Target, ribosome maturation factor RimM from Flavobacteriaceae (possibly a single domain of it): MDKNEHFYLGTISRKFSFKGEVVLQINPDLNTYPKHIKSVFVDLQQKRIPFFIETTKAHKKNSIRVKFEDVNSEVETEKLVKHDVYVLKSELDLNEEFGLKDLIGFTAYHKNEKPIGKIENLNTSTPQAIFEILSEKGSVLIPVNEDWILEIDEDNKAIYFELPDGLLDLND

Starting design, a minibinder of 63 residues: MRRRFKSLKAFLAAREEDMLAKLRKLSQEDRERILEKINNEPDYGEKDVTRDIREVLEKEMNQ

The predicted pose of the binder on its target:
Amino acid sequence: MDKNEHFYLGTISRKFSFKGEVVLQINPDLNTYPKHIKSVFVDLQQKRIPFFIETTKAHKKNSIRVKFEDVNSEVETEKLVKHDVYVLKSELDLNEEFGLKDLIGFTAYHKNEKPIGKIENLNTSTPQAIFEILSEKGSVLIPVNEDWILEIDEDNKAIYFELPDGLLDLND
Amino acid sequence: MRRRFKSLKAFLAAREEDMLAKLRKLSQEDRERILEKINNEPDYGEKDVTRDIREVLEKEMNQ
Repeated sequence: MDKNEHFYLGTISRKFSFKGEVVLQINPDLNTYPKHIKSVFVDLQQKRIPFFIETTKAHKKNSIRVKFEDVNSEVETEKLVKHDVYVLKSELDLNEEFGLKDLIGFTAYHKNEKPIGKIENLNTSTPQAIFEILSEKGSVLIPVNEDWILEIDEDNKAIYFELPDGLLDLND
Repeated sequence: MRRRFKSLKAFLAAREEDMLAKLRKLSQEDRERILEKINNEPDYGEKDVTRDIREVLEKEMNQ
């Protein structure tokens, strides 16, 4: 998936205040929440021009009031009204650590189909996150490494690893 | 419905999509409040999101 893909966020429908706020009518099919979005592109004269968001406020169910950085008067907003607004798809991502925490409670397996144990915690105190797995012999620590994860079965709450030889021996 | 993911990246993307779908059921103000917790509170997880969404919907029913 291309991280630089632009995504239609909404259309600037009208001016809102003499201080330079506008009303952005949000794409109703959008799963995004503009408050965490720091920058957008406004389609002006067939060019997508970047604008940084200073503040957002709720307005109506499918619209928000937006204050762009460096747009500080009603006159400056006139060129923006009725123009489409886009966001980089990467600006829509949620905190990746949130999704990792959903693996707590999953049963971890190594390539011999014998279970290692159950993931009891996610340790994020280090730059490399670590699964803390409870086995019958005690705690097993497995660094979060995409290359070692073969499959995740959400329905059965199982995660299948192919770990480097000796990694499990170090946790003995 | 069985979901199996061949990579961590695919699993995380699906969790994000599921979460955004749940948040879409809320008013924009409540979505923004919960999203800020998701993105800024390291101990705030799916159980907390589910609890908070349920509380918002219950409060709206009582209004």

The starting design sits on a part of RimM where acidic residues surround a hydrophobic patch. The binder's N-terminal loop runs along target residues Glu151 to Asp155, pairing backbone to backbone with Ile152 and Glu154. Its first helix rests on target Leu100, Leu103 and Ile149 and reaches Asp102 and Phe98. All structures and binding outcomes described here come from computation rather than measurement. Each variant is compared with the incumbent, the best design so far, and mutations always refer to the binder.

## Variant 1: L23Y/D43Y

Binder Leu23, in the first helix, and Asp43, in a loop, both become tyrosine. Neither has a steady contact with the target. The pair is expected to hurt binding, and the starting design remains the incumbent. The variant has no reliable pose, so the contacts offer no explanation, and neither tyrosine can be singled out.

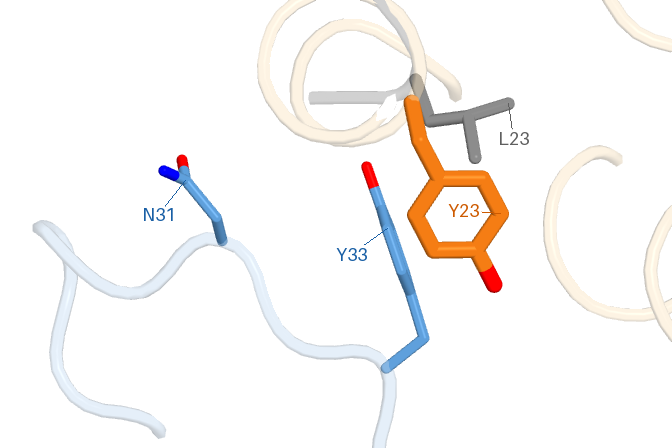
L23Y is overlaid on the incumbent's pose near target Asn31 and Tyr33, with the old side chain in gray, the new one in orange and target residues in blue. The close-ups each come from a single predicted structure, whose polar contacts are dashed; only those that persist from model to model count as bonds in the text.

## Variant 2: R31S/E36P

Binder Arg31 and Glu36 lie in the second helix, and neither consistently touches RimM. Computed binding goes down, so both mutations are dropped. The binder cannot be placed with confidence. Proline lacks a backbone amide hydrogen and may disrupt the helix, although the loss of Arg31 could also contribute.

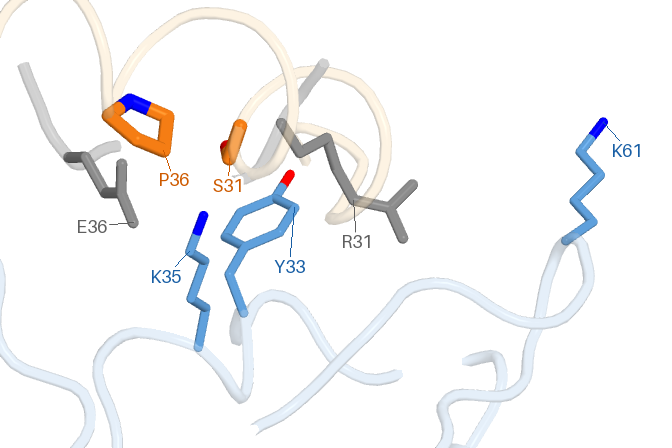
R31S/E36P is overlaid on the incumbent's pose, with target Tyr33, Lys35 and Lys61.

## Variant 3: R31W

Here binder Arg31, which has no stable target partner, changes alone to tryptophan. The result is a poorer predicted binder with an uncertain pose, and it is not kept. No lost contact accounts for this. A long, charged side chain may simply suit this helical position better than a bulky aromatic one.

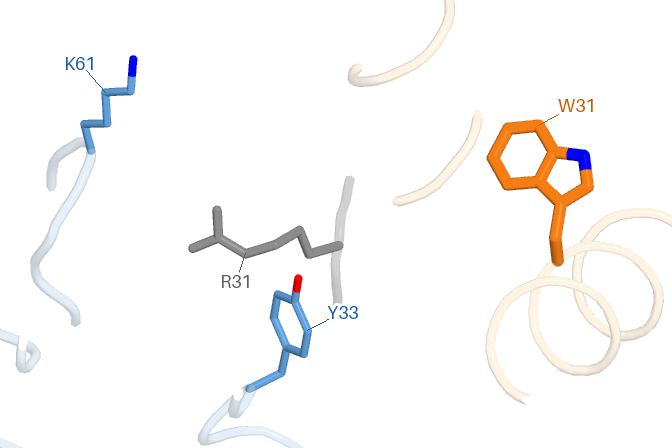
R31W is overlaid on the incumbent's pose, with target Tyr33 and Lys61.

## Variant 4: R15K/R31K

Two binder arginines become lysine. Arg15, in the first helix, packs against target Asp102 and forms salt bridges with Asp102 and Glu154, while Arg31 makes no lasting contact. The predicted effect is positive, and this variant becomes the incumbent.

Lys15 preserves the salt bridges and also lies against target Gly99; Lys31 remains free of steady contacts. The slimmer lysine may fit more closely here while still supplying the charge that the acidic neighbors favor. Because the mutations come together, the gain cannot be assigned to either.

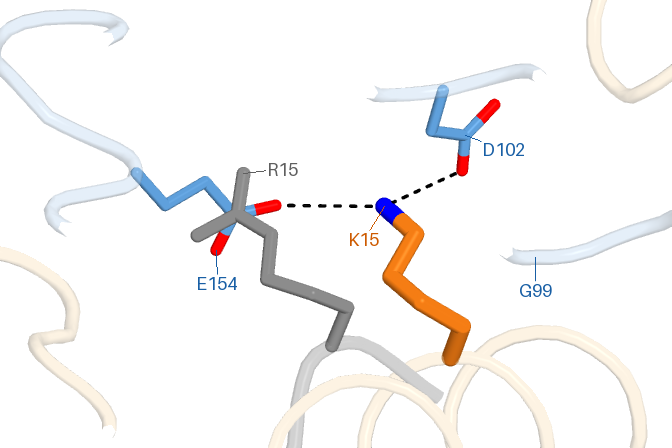
R15K is shown with target Gly99, Asp102 and Glu154.

## Variant 5: I38T

Binder Ile38, in the second helix, packs against target Phe98 and makes a backbone hydrogen bond to Asn95. Threonine in its place is predicted to be harmful and is rejected.

Thr38 has no steady contact, the pose shifts, and the backbone hydrogen bond from binder Pro42 to target Lys101 disappears. Threonine is branched like isoleucine but smaller and more polar, so it probably makes a weaker partner for the phenylalanine ring in this pose.

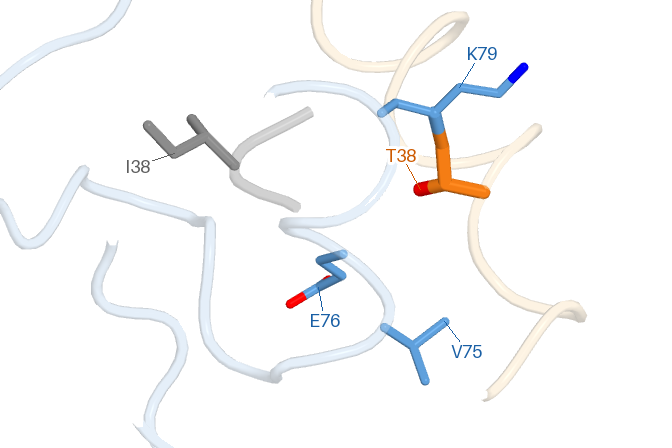
I38T is shown with the old binder overlaid on the new pose, near target Val75, Glu76 and Lys79.

## Variant 6: R2L/R24F

Binder Arg2, in the N-terminal loop, only grazes target Asp155, and Arg24, in the first helix, has no regular contact. Replacing them with leucine and phenylalanine is expected to help, and both mutations are carried forward.

The binder now adopts a different pose, so contacts from the earlier arrangement cannot be assumed to persist. Leu2 still just brushes Asp155, and Phe24 has no steady partner in this model, although target Phe41 and Pro50 are nearby. The direct contacts do not explain the gain, which may come from the new placement as a whole.

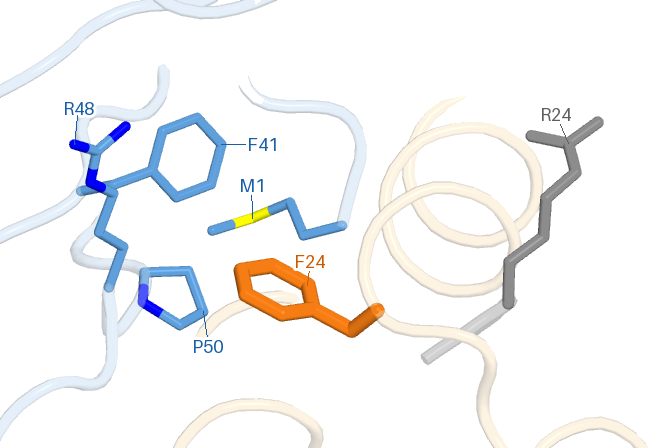
R24F is shown with the old binder overlaid on the new pose, near target Met1, Phe41, Arg48 and Pro50.

## Variant 7: E16K

This mutation reverses the charge of binder Glu16, a first-helix residue without a stable target contact. Computed binding goes up, and Lys16 joins the incumbent.

The lysine hydrogen-bonds to target Ser39 and packs against Phe98, and binder Met19 also gains contact with Phe98. Lysine can lay its aliphatic stem on a ring while its amine reaches a polar partner. Its positive charge probably also suits the nearby target Glu91 better than glutamate does.

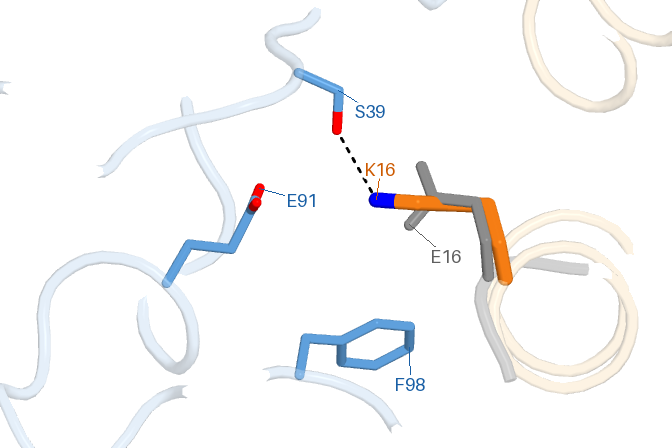
E16K is shown with target Ser39, Glu91 and Phe98.

## Variant 8: L2R/F11H

Binder Leu2, in marginal contact with target Asp155, returns to arginine. Phe11, which packs from the first helix against target Leu103, Ile152 and Glu154, becomes histidine. The predicted effect is strongly negative, and the incumbent stands.

Arg2 is as peripheral as Leu2. His11 keeps the same packing partners and adds hydrogen bonds to Glu154 and the backbone of Gly99, while binder Phe5 gains contact with Glu154. More contacts therefore need not mean better predicted binding. Histidine is the likelier cause, since burying a polar ring against leucine and isoleucine may cost more than its hydrogen bonds return.

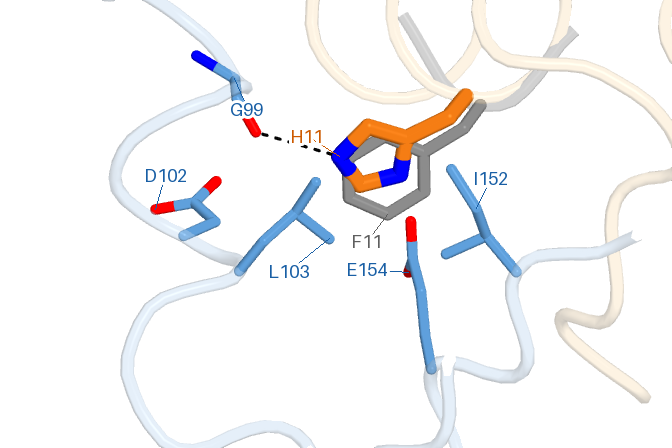
F11H is shown with target Gly99, Asp102, Leu103, Ile152 and Glu154.

## Variant 9: F11Q/E46G

Binder Phe11, seated on target Leu103, Ile152 and Glu154, now becomes glutamine. Glu46, in the third helix, becomes glycine; the glutamate forms a salt bridge with target Lys38 and rests on Phe52. This variant is a much poorer predicted binder and is discarded.

No dependable pose emerges. The result agrees with a need for a nonpolar side chain at position 11, but glycine also removes a salt bridge and may loosen its helix.

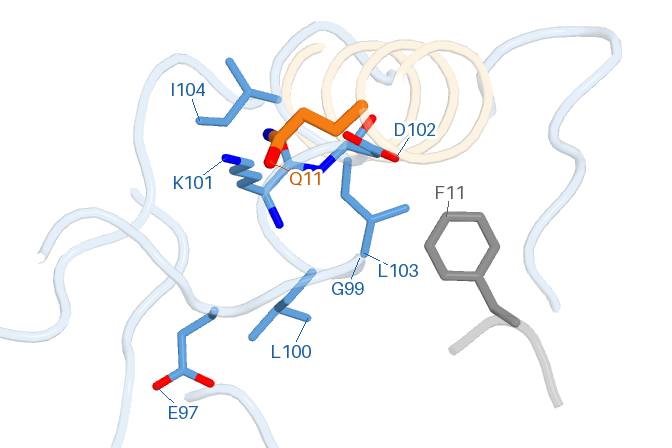
F11Q is overlaid on the incumbent's pose, with target Glu97 and the stretch from Gly99 to Ile104.

## Variant 10: K15P/M19Q

Both mutations fall in the binder's first helix. Lys15 lies against target Gly99 and Asp102 and pairs its charge with Asp102 and Glu154, while Met19 packs against Leu88 and Phe98. Computed binding goes down sharply, and neither mutation is retained.

The model no longer settles on a pose. Proline cannot form the salt bridges and probably distorts the main binding helix, and glutamine brings a polar amide to a hydrophobic contact. Either could be enough.

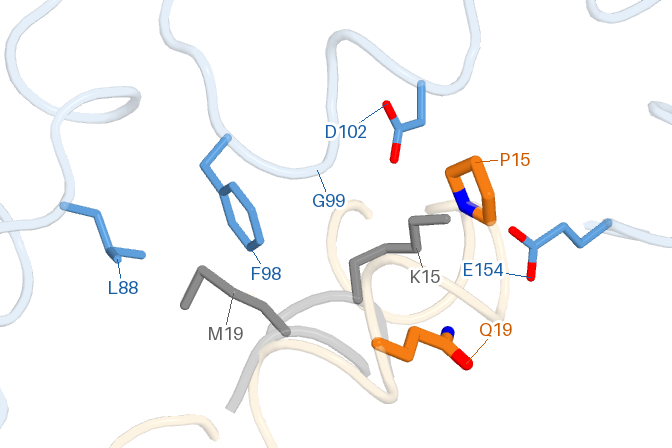
K15P/M19Q is overlaid on the incumbent's pose, with target Leu88, Phe98, Gly99, Asp102 and Glu154.

## Variant 11: F5I/K47L

Binder Phe5, in the N-terminal loop, pairs its backbone with that of target Ile152. Lys47, in the third helix, packs against target Phe52 and Glu69 and forms a salt bridge with the latter. Together the mutations are predicted to be very harmful, leaving the incumbent unchanged.

The variant's placement is uncertain. Leucine cannot make the salt bridge. Isoleucine could in principle keep the backbone pairing, but the lost ring may have helped shape the loop. The two effects cannot be separated.

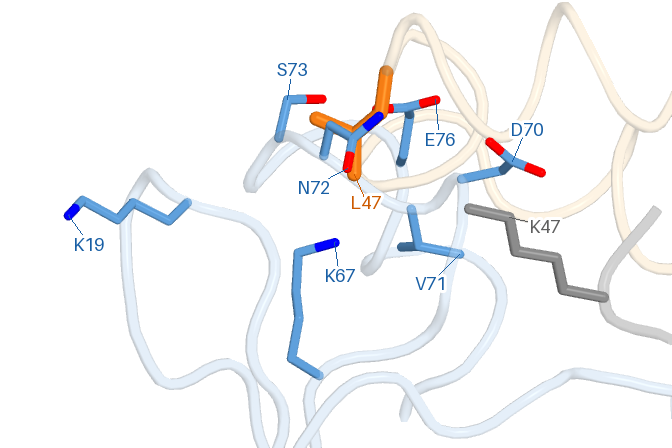
K47L is overlaid on the incumbent's pose, with target Lys19, Lys67, Asp70 to Ser73 and Glu76.

## Variant 12: L2G/L20R

Binder Leu2 makes only glancing contact with target Asp155, whereas Leu20, in the first helix, packs against Phe41 and Pro50. Changing them to glycine and arginine is expected to hurt considerably, and the variant is set aside.

The pose shifts. Gly2 makes a backbone hydrogen bond to Asp155, and Arg20 forms a salt bridge with target Asp93 in place of the leucine's packing. Binder Lys16 loses its hydrogen bond to Ser39. Most likely the new polar contacts cannot make up for leaving the hydrophobic surface at Phe41, though a more flexible N-terminus may play a part.

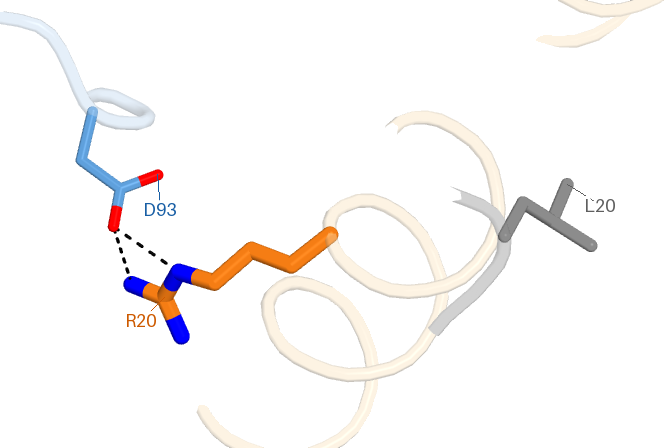
L20R is shown with the old binder overlaid on the new pose, near target Asp93.

## Variant 13: F24V

In the incumbent, binder Phe24 has come to pack against target Met1, Phe41, Arg48 and Pro50. Valine at this position has a large negative predicted effect, so phenylalanine stays.

Val24 has no steady contact and the pose moves. Binder Lys16 loses target Ser39, Met19 loses Leu88, and Leu20 loses Phe41. Since this is a single mutation, it suggests that the large ring anchors this end of the first helix and that valine is too short to do so.

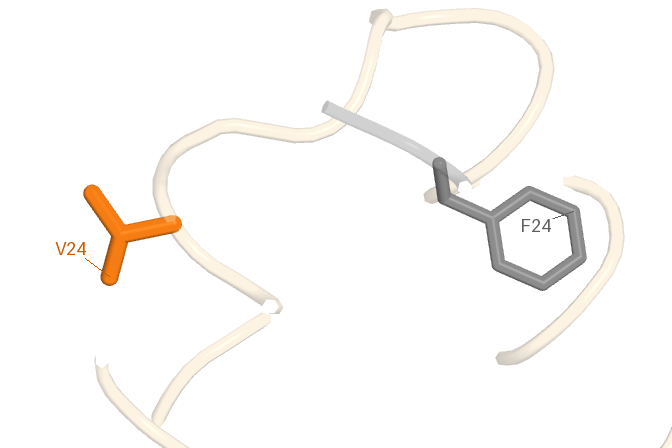
F24V is shown with the old binder overlaid on the new pose, where no target residue is close enough to be drawn.

## Variant 14: L8N

Binder Leu8, near the start of the first helix, packs against target Leu100, Glu146 and Ile149. With asparagine here, the design is a far poorer predicted binder and is not adopted.

No convincing pose is found. Asparagine is close to leucine in size, but its amide is probably ill suited to this largely hydrophobic pocket, and it is also less favorable in a helix.

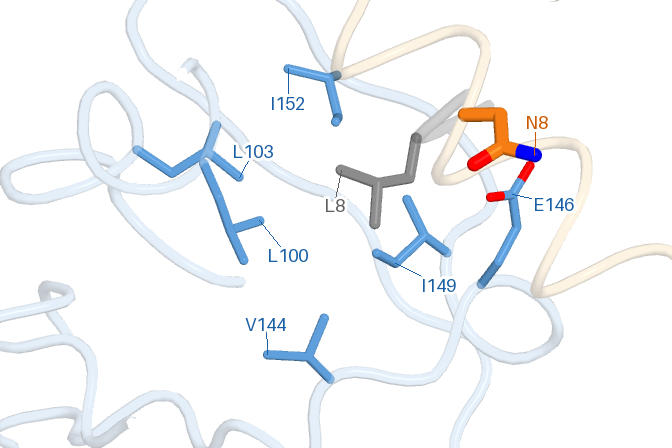
L8N is overlaid on the incumbent's pose, with target Leu100, Leu103, Val144, Glu146, Ile149 and Ile152.

## Variant 15: K6R/K9E

Binder Lys6, in the loop, lightly touches target Ile149, Leu150 and Glu151. Lys9, in the first helix, makes a backbone hydrogen bond to Glu146. Computed binding goes down steeply with this pair, and both lysines remain.

The pose is unresolved. K6R conserves charge, whereas K9E puts a carboxylate near Glu146. Repulsion is thus a plausible explanation, although neither mutation is tested alone.

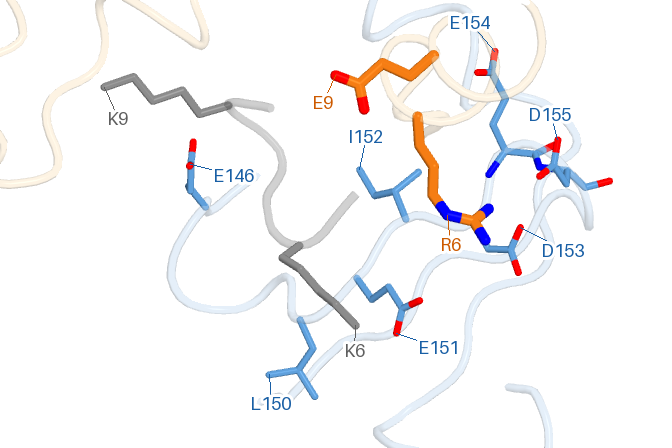
K6R/K9E is overlaid on the incumbent's pose, with target Glu146 and the stretch from Leu150 to Asp155.

## Variant 16: L2R/L23E

Binder Leu2, at the fringe of target Asp155, again becomes arginine. Leu23, which in the present pose packs against target Phe41 and Leu88, becomes glutamate. The combination is predicted to be helpful and takes over as the incumbent.

Arg2 has no steady contact. Glu23 keeps the packing on Phe41 and adds a hydrogen bond to target His6. Binder Arg3 gains packing on Asp155 and Lys16 on Ser39, though Lys47 loses its salt bridge to Glu69 and Glu46 comes near the like-charged Glu97. Glutamate may suit the rim of the patch, with its stem on the ring and its tip at a polar partner, but Arg2 could share the credit. Its presence in an improved design also points to His11 as the problem in variant 8.

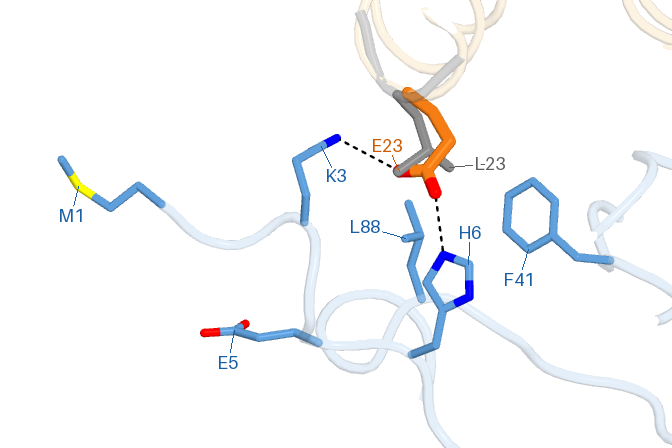
L23E is shown with target Met1, Lys3, Glu5, His6, Phe41 and Leu88.

## Variant 17: E23D

Binder Glu23, which hydrogen-bonds to target His6 and rests on Phe41, is shortened by one methylene group. The mutation is expected to hurt badly, and glutamate is kept.

Asp23 makes no steady contact and the pose shifts. Binder Lys16 loses its hydrogen bond to Ser39, and Arg3 loses packing on Glu154 and Asp155, despite some new contacts elsewhere. With charge unchanged, the likely causes are aspartate's shorter reach and its lower helix propensity.

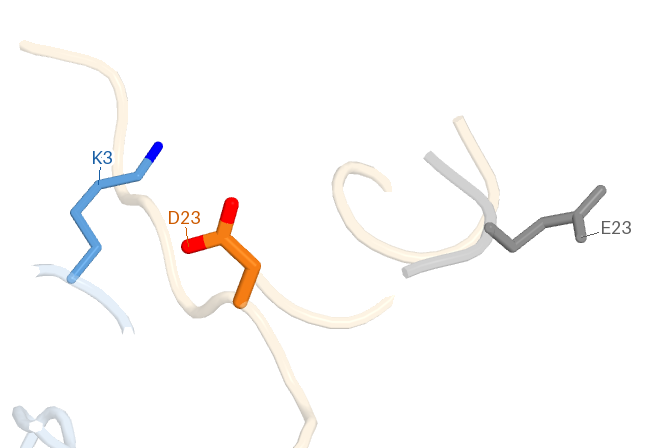
E23D is shown with the old binder overlaid on the new pose, near target Lys3.

## The resulting design and its interface

The best design overall is variant 16: MRRRFKSLKAFLAAKKEDMLAKEFKLSQEDKERILEKINNEPDYGEKDVTRDIREVLEKEMNQ

It carries R15K/E16K/L23E/R24F/R31K relative to the start, with position 2 back at arginine. It is a far better predicted binder than the starting design, and its interface is modelled with confidence.

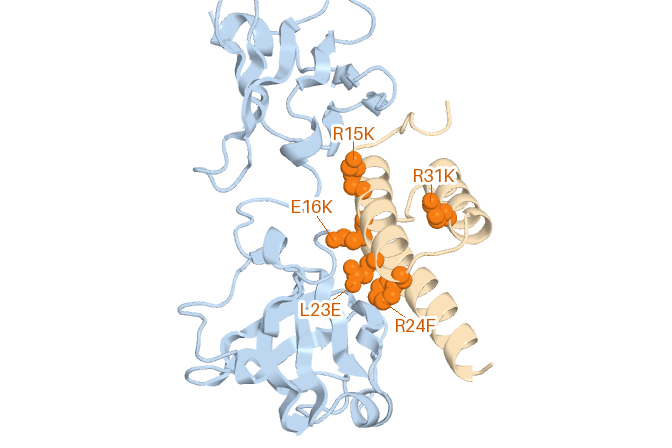
The whole final complex is shown with the target in pale blue, the binder in pale orange and the side chains that differ from the start as orange spheres.

The predictions favor a binder whose first helix covers two hydrophobic areas of RimM. At one end, binder Leu8 and Phe11 supply nonpolar side chains to target Leu100, Leu103, Ile149 and Ile152. At the other, Met19, Leu20 and Phe24 cover target Leu88, Phe98, Phe41 and Pro50, and position 24 appears to need a large ring. At the rim, position 23 favors a side chain long enough to rest on Phe41, with glutamate also reaching target His6.

Around these areas, positive charge is favored toward the target's acidic residues. Binder Lys15 pairs with Asp102 and Glu154, and Lys16 with Glu91 while hydrogen-bonding to Ser39. Arg3 and Arg4 engage Glu151, Asp153 and Glu154 from a loop whose backbone pairs with Ile152 and Glu154. The third helix extends the interface: Glu46, Lys47, Thr50, Arg54 and Leu57 lie along target Ile49 to Phe52, and Glu58 pairs with target Lys79, although this helix is only lightly tested.

The predictions disfavor polar replacements at binder positions 8, 11 and 20, even when they add hydrogen bonds or salt bridges, and shortened side chains at 23 and 24. With less certainty, because these come only in pairs, they also argue against proline or glycine within the helices and against negative charge beside target Glu146.